User: How can an antibody grip a helical surface where acidic side chains and lysines lie among hydrophobic patches? The target is an HPt domain-containing protein from Planctomycetota.

Target sequence: MNAKSDMSKLSSEQRQRFASAIERVGDDEDILIVLAEMASEDAPVLMKKLEGEISNGFFDAAAQTAHALKGLLSTFETGEPVEGLQSLIDSARQGDEKETTQLFNSLKPELLNLVDLVSQLP

Starting antibody Fv: VH: QVQLVQSGAEVKKPGASVKVSCKASGYTITLYAMEWVRQAPRQGLEWMGEIDFADGDTRLNQKFKDRVTMTRDTSTSTVYMELSSLRSEDTAVYYCARTSPFIPMPYWGQGTLVTVSS VL: DIVMTQTPLSLSVTPGQPASISCRSSQSLLDDGGTNGLYWYLHKPGQPPQLLIYEAFIRESGVPDRFSGSGSGTDFTLKISRVEAEDVGVYYCMQDFDDPYTFGGGTKVEIK

Modelled complex:
Amino acid sequence: MNAKSDMSKLSSEQRQRFASAIERVGDDEDILIVLAEMASEDAPVLMKKLEGEISNGFFDAAAQTAHALKGLLSTFETGEPVEGLQSLIDSARQGDEKETTQLFNSLKPELLNLVDLVSQLP
Amino acid sequence: QVQLVQSGAEVKKPGASVKVSCKASGYTITLYAMEWVRQAPRQGLEWMGEIDFADGDTRLNQKFKDRVTMTRDTSTSTVYMELSSLRSEDTAVYYCARTSPFIPMPYWGQGTLVTVSS
Amino acid sequence: DIVMTQTPLSLSVTPGQPASISCRSSQSLLDDGGTNGLYWYLHKPGQPPQLLIYEAFIRESGVPDRFSGSGSGTDFTLKISRVEAEDVGVYYCMQDFDDPYTFGGGTKVEIK
């Protein structure tokens, strides 16, 4: 990092954790911070919506919600747990209640942790 | 934390105008829109319209279209609702409420009482 | 405009007993994505309206689990499994499916 990193609003740990995300937004940390604000508000809502849809058996809606959540979080992470949302989407599209519920329960803690890390961006 | 702070109560005569302000804090104002809702005494809630902070575009309830103007000032994080040609039935508490993409009105201002009397 | 009809207009409930509020829309609120544009608000005395339930069944953060929403299309229900003193106020359903957004007439909940 050059002189630009000395004026960064992100910590060294944050820049390391989200290095690929910063690159994807053209090295513009201010863009990432704004997107993080949006994700910090929207992701918890999508997660509650997804959980409710699965619990109520609305699997077509759950697939759409999981797809939206995957898209939102893909700005910040392209690997796990975000990649695992594709398996959830596929299972929900098949209407597989047991598999969809198991996948969501296993992904939820990791998704919540990612959302927490994103919400800590300034 | 999202906060919406509205201007104080107003007393107006029929035929006048009122301009209510709503100052937003705790978030980036250009990401979300602002709704305006009112409640007349002993009446239900009534949606008046919405203004997008980013471009100032509005969607107005046709009931009010000719009398309501909504504007915003991004430098002060403030939206305004102006209601003209006031009538006694416009006596109400006026609320601003911020949107989110999946939730139209999760955050509300404290309300502004506008009283129209001769 | 979409007309939202709430019943009953008021409820007087013994503390700890359930309450049920009905909301019926003049047209379906179900969108192409399988989501209902139906919301429940509580307007407590001296406070601004508070969102309770969004998209018919999803509880907002901080809302107790004794509140639940159900229904789809034109018929929706808000249930309070055990009414408490802090639940007093006027409950409104609201739709954002089409402009203008419209509210039901309200259901006043009181403790007897």

Model: It has to cover nonpolar surface while finding partners for the charges it takes out of water. All structures and binding outcomes here are computer predictions, not measurements. Numbering runs sequentially along each chain, and each candidate is compared with the template, the best design so far.

User: Would heavy-chain threonine 28 to histidine, tyrosine 32 to leucine and serine 100 to arginine, with light-chain aspartate 32 to tyrosine, mature affinity?

Model: No, predicted affinity erodes sharply, so the starting design stays. Heavy-chain Thr28 hydrogen-bonds to target Glu37 in the template, while the other three residues only graze the target. The candidate has no reliable pose, leaving the cause unclear.

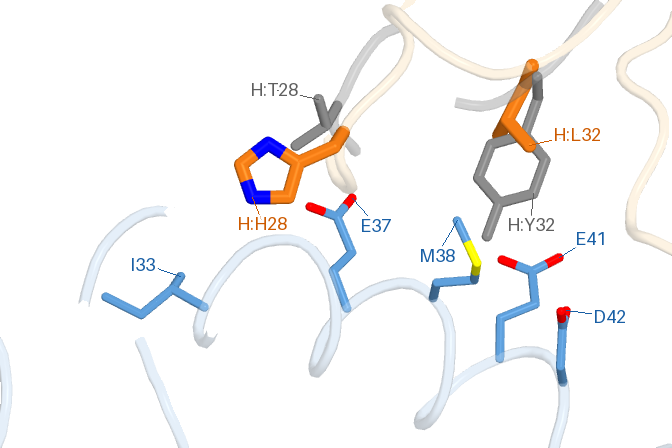
Heavy-chain tyrosine 32 to leucine and threonine 28 to histidine, overlaid on the template pose near target Glu37, Met38 and Glu41, with old side chains gray, new ones orange and target residues blue. Only one of the repeated predictions is pictured each time, with dashes for its possible hydrogen bonds; the text follows the consensus of the predictions, so the two can differ.

User: Is a candidate with heavy-chain phenylalanine 102 to tyrosine and isoleucine 103 to leucine, plus light-chain phenylalanine 57 to tyrosine and glutamate 60 to glutamine, a poorer binder?

Model: No, it is predicted to bind better and becomes the template. Heavy-chain Tyr102 keeps target Asp42 and Leu46 but loses Val45, which heavy-chain Leu103 only brushes. Light-chain Tyr57 keeps target Gly52 and Phe58 but loses Glu53, and light-chain position 60 stays peripheral. These contacts don't explain the gain.

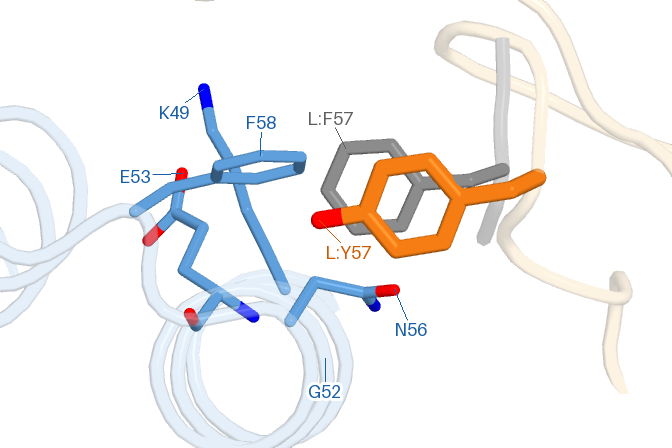
Light-chain phenylalanine 57 to tyrosine, with target Gly52, Glu53 and Phe58.

User: Might heavy-chain proline 101 to asparagine be expected to weaken binding?

Model: No, binding is expected to be far better, and the mutation is kept. The proline has no stable contact in the current template, whereas asparagine rests against target Asp42 and hydrogen-bonds to it. Giving that carboxylate a donor, which proline lacks, probably outweighs a lost hydrogen bond between heavy-chain Tyr32 and target Glu41.

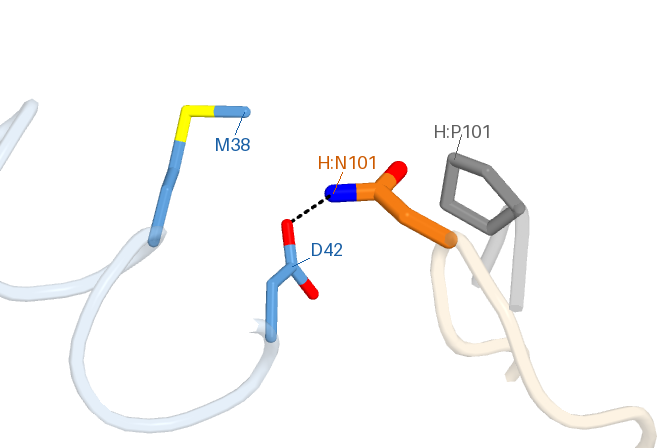
Heavy-chain proline 101 to asparagine, with target Met38 and Asp42.

User: True or false: heavy-chain leucine 103 to phenylalanine strengthens binding.

Model: False, modelled binding weakens, so leucine stays. Either side chain now lies against target Val45, but with phenylalanine, light-chain Tyr54 loses its hydrogen bond to that valine's backbone. The larger ring may disturb the local fit.

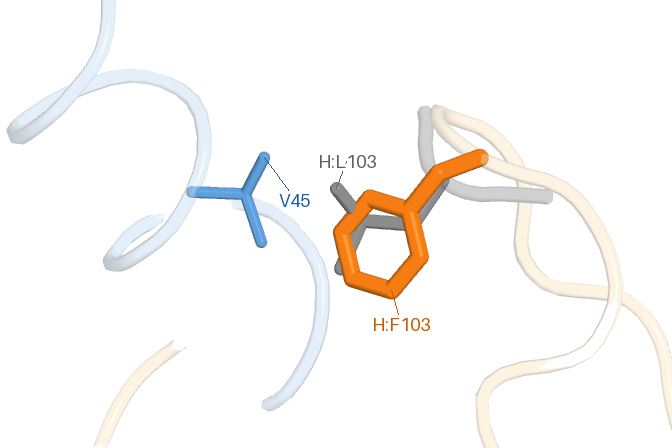
Heavy-chain leucine 103 to phenylalanine, with target Val45.

User: Would heavy-chain tyrosine 102 to phenylalanine and leucine 103 to histidine, with light-chain glutamate 55 to arginine and tyrosine 57 to serine, count as affinity-maturing?

Model: No, computed affinity drops steeply, and the template stands. All four original residues lie against the target, and light-chain Glu55 forms a salt bridge with target Lys49. Arginine could repel that lysine, but without a dependable pose no single mutation can be blamed.

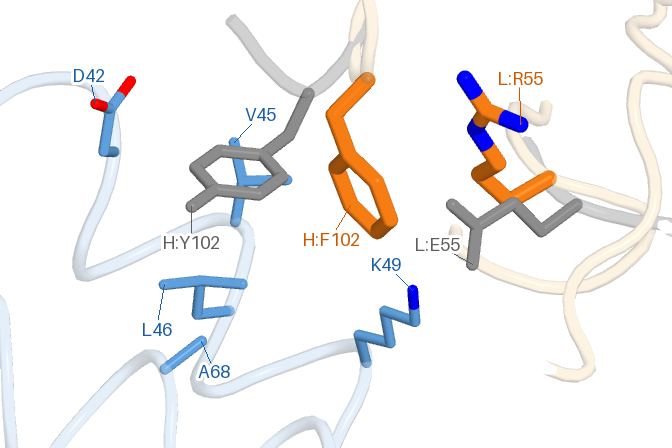
Heavy-chain tyrosine 102 to phenylalanine and light-chain glutamate 55 to arginine, overlaid on the template pose near target Asp42, Leu46 and Lys49.

User: Do heavy-chain arginine 98 to lysine, tyrosine 102 to arginine and tyrosine 107 to phenylalanine, plus light-chain glycine 33 to leucine, make a poorer binder?

Model: Yes, a much poorer one by prediction, so none is kept. Heavy-chain Lys98 preserves the salt bridge to target Glu41, while heavy-chain 107 and light-chain 33 remain marginal. Heavy-chain Arg102 keeps target Asp42 and Leu46 and adds Val45. A charge against that partly hydrophobic patch may be costly, though its effect isn't isolated.

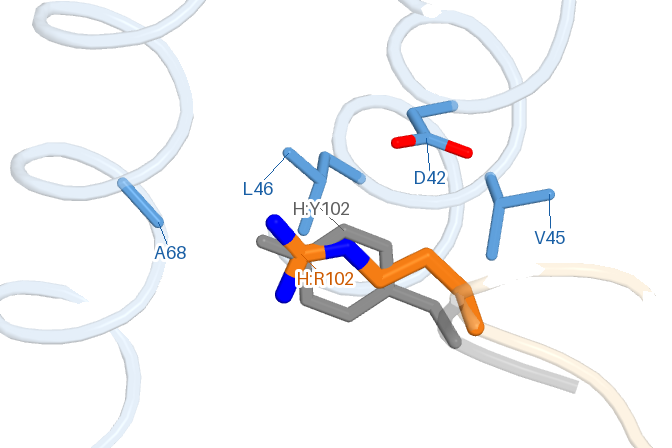
Heavy-chain tyrosine 102 to arginine, with target Asp42, Val45 and Leu46.

User: Might heavy-chain tyrosine 27 to glutamine and serine 100 to tyrosine, with light-chain arginine 59 to leucine and serine 61 to proline, impair binding?

Model: Yes, far poorer binding is expected, and the template is unchanged. Heavy-chain Ser100 hydrogen-bonds to target Glu41, while the others make glancing contacts. Tyrosine may be too bulky there, but the candidate's placement is uncertain.

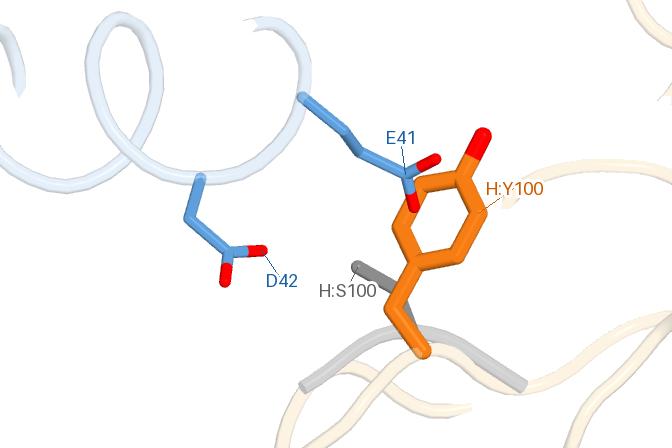
Heavy-chain serine 100 to tyrosine, overlaid on the template pose near target Glu41 and Asp42.

User: True or false: heavy-chain tyrosine 27 to arginine, leucine 31 to phenylalanine and serine 100 to aspartate, plus light-chain tyrosine 57 to phenylalanine, strengthen binding.

Model: False, predicted binding is much weaker, and the candidate is dropped. In the template, heavy-chain Leu31 covers target Val34 and Met38, where a ring might crowd. Aspartate at heavy-chain 100 would also face target Glu41 with a like charge. Both are conjectures, since no trustworthy pose emerges.

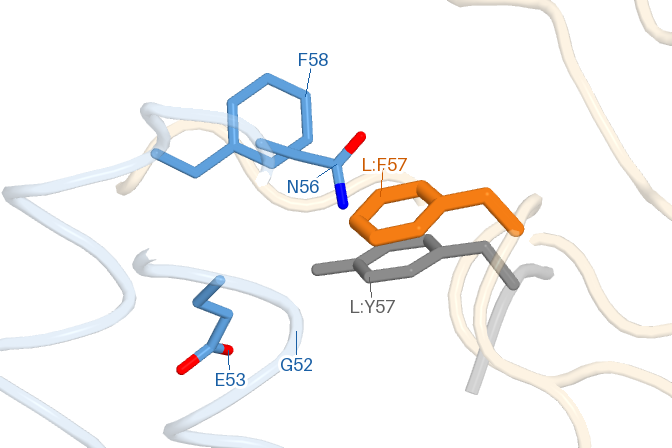
Light-chain tyrosine 57 to phenylalanine, with target Gly52, Asn56 and Phe58.

User: Would light-chain isoleucine 58 to methionine be an affinity-maturing change?

Model: No, predicted affinity stays flat, and the template keeps isoleucine. Both side chains lie along target Lys48 and Lys49, whose hydrocarbon stems apparently accept either. Light-chain Tyr54 loses its hydrogen bond to target Val45, and light-chain Tyr57 leaves target Asn56, at no evident net cost.

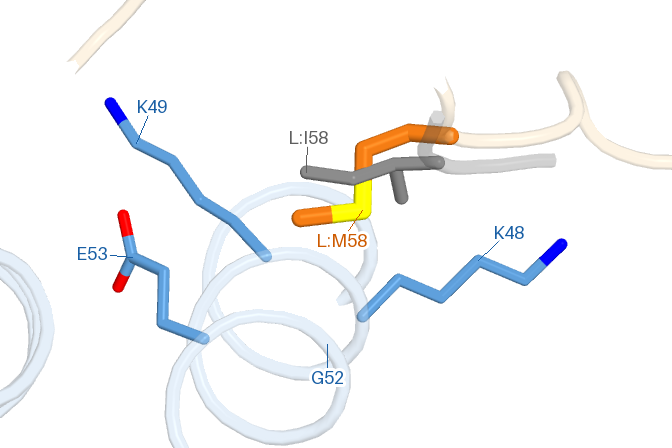
Light-chain isoleucine 58 to methionine, with target Lys48 and Lys49.

User: Is the candidate with heavy-chain tyrosine 32 to phenylalanine, asparagine 101 to glutamine and leucine 103 to threonine, plus light-chain tyrosine 57 to glycine, a poorer binder?

Model: Yes, it is modelled as far poorer and set aside. Its pose is unresolved, but glutamine might overshoot target Asp42, threonine offers target Val45 less nonpolar surface, and glycine removes the ring that meets target Phe58.

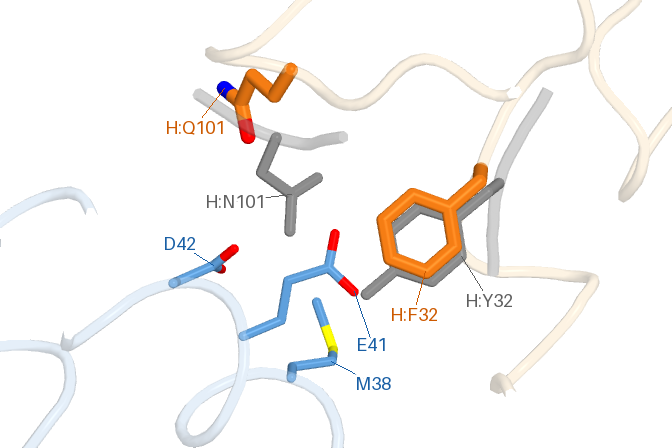
Heavy-chain asparagine 101 to glutamine and tyrosine 32 to phenylalanine, overlaid on the template pose near target Met38, Glu41 and Asp42.

User: Might heavy-chain leucine 31 to isoleucine and serine 100 to glycine, with light-chain glycine 33 to arginine and isoleucine 58 to valine, reduce binding?

Model: Yes, poorer binding is expected, so the template holds. Heavy-chain Ile31 adds contact with target Glu37, light-chain Arg33 gains a hydrogen bond to target Gln64, and light-chain Val58 retains both target lysines. However, heavy-chain Gly100 loses the hydrogen bond to target Glu41, which may outweigh those additions.

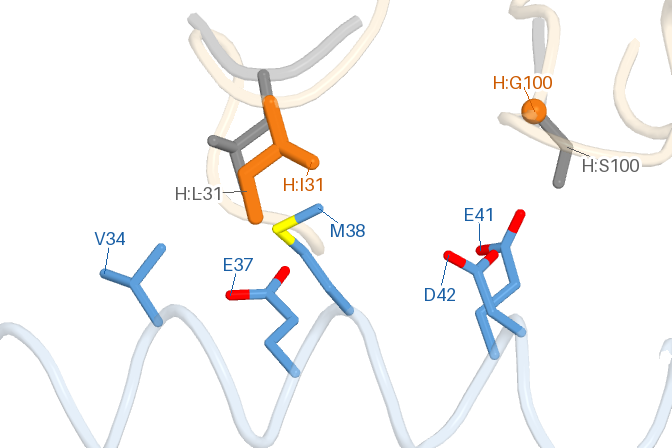
Heavy-chain leucine 31 to isoleucine and serine 100 to glycine, with target Val34, Glu37, Met38 and Glu41.

User: True or false: heavy-chain alanine 33 to proline strengthens binding.

Model: False, computed binding is essentially unchanged, and alanine stays. Neither residue consistently reaches the target, and a new contact between heavy-chain Leu31 and target Glu37 brings no apparent benefit.

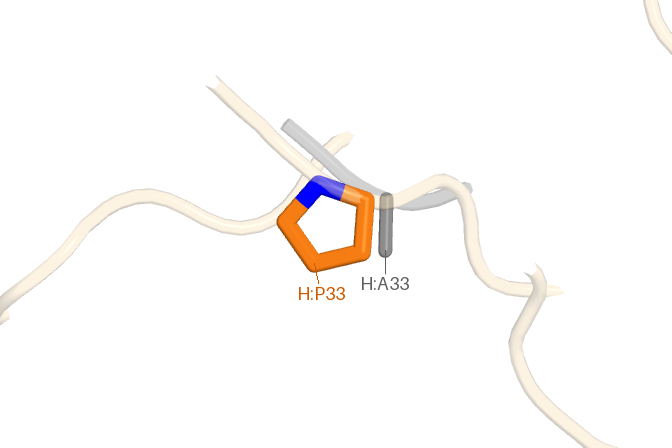
Heavy-chain alanine 33 to proline, with no target residue near enough to draw.

User: Would heavy-chain serine 100 to asparagine mature affinity?

Model: No, it erodes predicted affinity, so serine remains. Both hydrogen-bond to target Glu41, so the contacts don't account for the loss. The smaller hydroxyl may simply fit better.

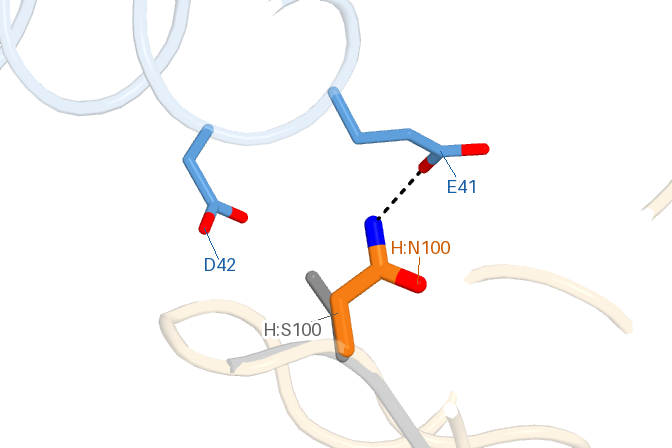
Heavy-chain serine 100 to asparagine, with target Glu41 and Asp42.

User: Does heavy-chain alanine 54 to lysine, with light-chain glycine 33 to phenylalanine, isoleucine 58 to methionine and proline 100 to leucine, give a poorer binder?

Model: No, it is predicted to bind better and becomes the template. Where glycine only skimmed the surface, light-chain Phe33 leans on target Gln64 and makes a backbone-to-backbone hydrogen bond with target Ala61. Light-chain Met58 trades target Lys48 for Gly52, light-chain Arg59 gains a backbone hydrogen bond to that lysine, and light-chain Tyr54 shifts from target Val45 to Lys49. The other two mutated positions make no lasting contact. Methionine alone was neutral, so the phenylalanine is a plausible but unproven contributor.

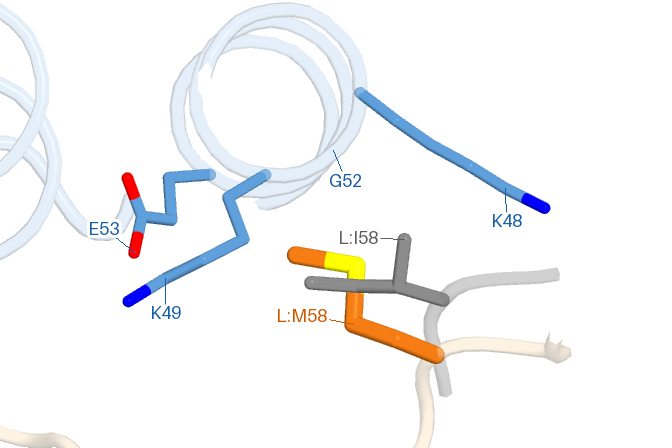
Light-chain isoleucine 58 to methionine, with target Lys48, Lys49 and Gly52.

User: Might heavy-chain serine 100 to threonine and tyrosine 102 to phenylalanine, with light-chain tyrosine 54 to asparagine and tyrosine 57 to asparagine, weaken binding?

Model: Yes, much poorer binding is expected, and none carries forward. Heavy-chain Thr100 touches target Glu41 without serine's hydrogen bond, while heavy-chain Phe102 keeps tyrosine's contacts. The short light-chain asparagines give up packing against target Lys49 and Phe58. These losses probably add up.

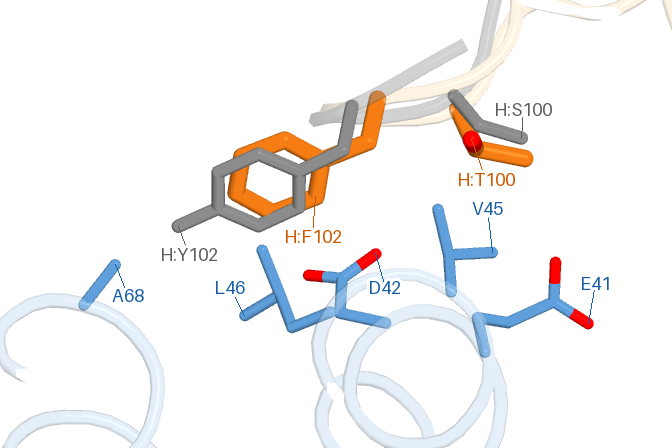
Heavy-chain tyrosine 102 to phenylalanine and serine 100 to threonine, with target Glu41, Asp42 and Leu46.

User: True or false: heavy-chain tyrosine 102 to glycine, with light-chain methionine 58 to serine, arginine 59 to histidine and glutamine 60 to aspartate, strengthens binding.

Model: False, predicted binding falls greatly, and the template stays. No credible pose emerges, but glycine and serine remove bulk that covers target Asp42, Leu46, Lys49 and Gly52, which may explain the fall.

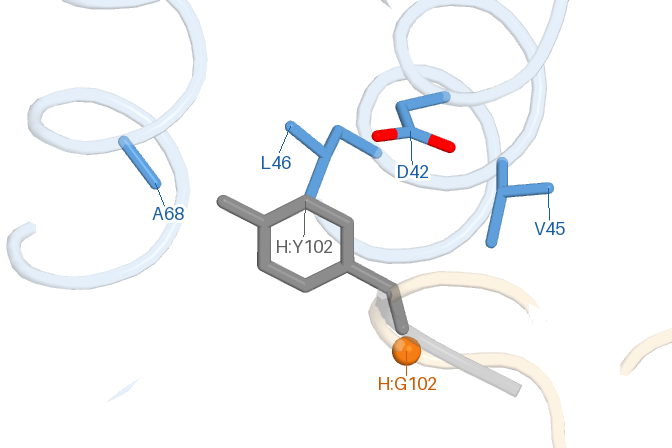
Heavy-chain tyrosine 102 to glycine, with target Asp42, Val45 and Leu46.

User: Which design is best overall?

Model: The current template, which is predicted to bind far better than the start and has a confidently modelled interface. It carries heavy-chain Lys54, Asn101, Tyr102 and Leu103, and light-chain Phe33, Tyr57, Met58, Gln60 and Leu100.

Final sequence: VH: QVQLVQSGAEVKKPGASVKVSCKASGYTITLYAMEWVRQAPRQGLEWMGEIDFKDGDTRLNQKFKDRVTMTRDTSTSTVYMELSSLRSEDTAVYYCARTSNYLPMPYWGQGTLVTVSS VL: DIVMTQTPLSLSVTPGQPASISCRSSQSLLDDFGTNGLYWYLHKPGQPPQLLIYEAYMRQSGVPDRFSGSGSGTDFTLKISRVEAEDVGVYYCMQDFDDLYTFGGGTKVEIK

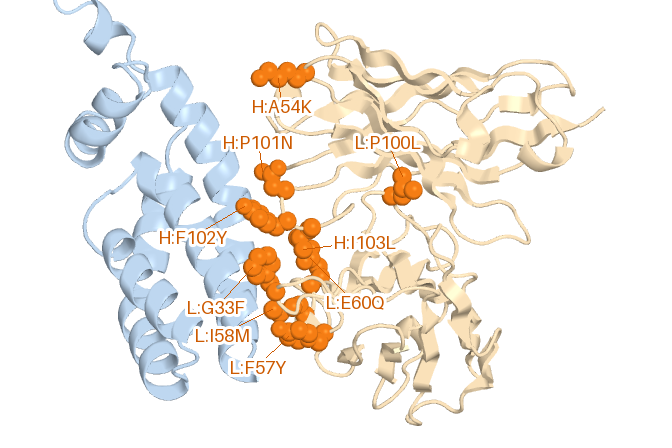
The final complex, with the target pale blue, the binder pale orange and side chains that differ from the start as orange spheres.

User: What does this target want from a binder?

Model: The predictions favor well-sized polar partners for its acids: heavy-chain Thr28 for target Glu37, heavy-chain Arg98 and Ser100 for target Glu41, and heavy-chain Asn101 for target Asp42. Single mutations support the serine and asparagine most directly, along with leucine over phenylalanine at heavy-chain 103, against target Val45.

Less directly, they favor nonpolar or aromatic cover nearby. Heavy-chain Leu31 meets target Val34 and Met38, and heavy-chain Tyr102 meets target Leu46. Light-chain Phe33 and Tyr57 meet target Gln64 and Phe58 respectively, while light-chain Tyr54 and Met58 lie against target Lys49, whose charge pairs with light-chain Glu55.

They disfavor replacing heavy-chain Ser100 and, judging from combined mutations, facing target charges with like charges or swapping the contacting rings for small or charged side chains.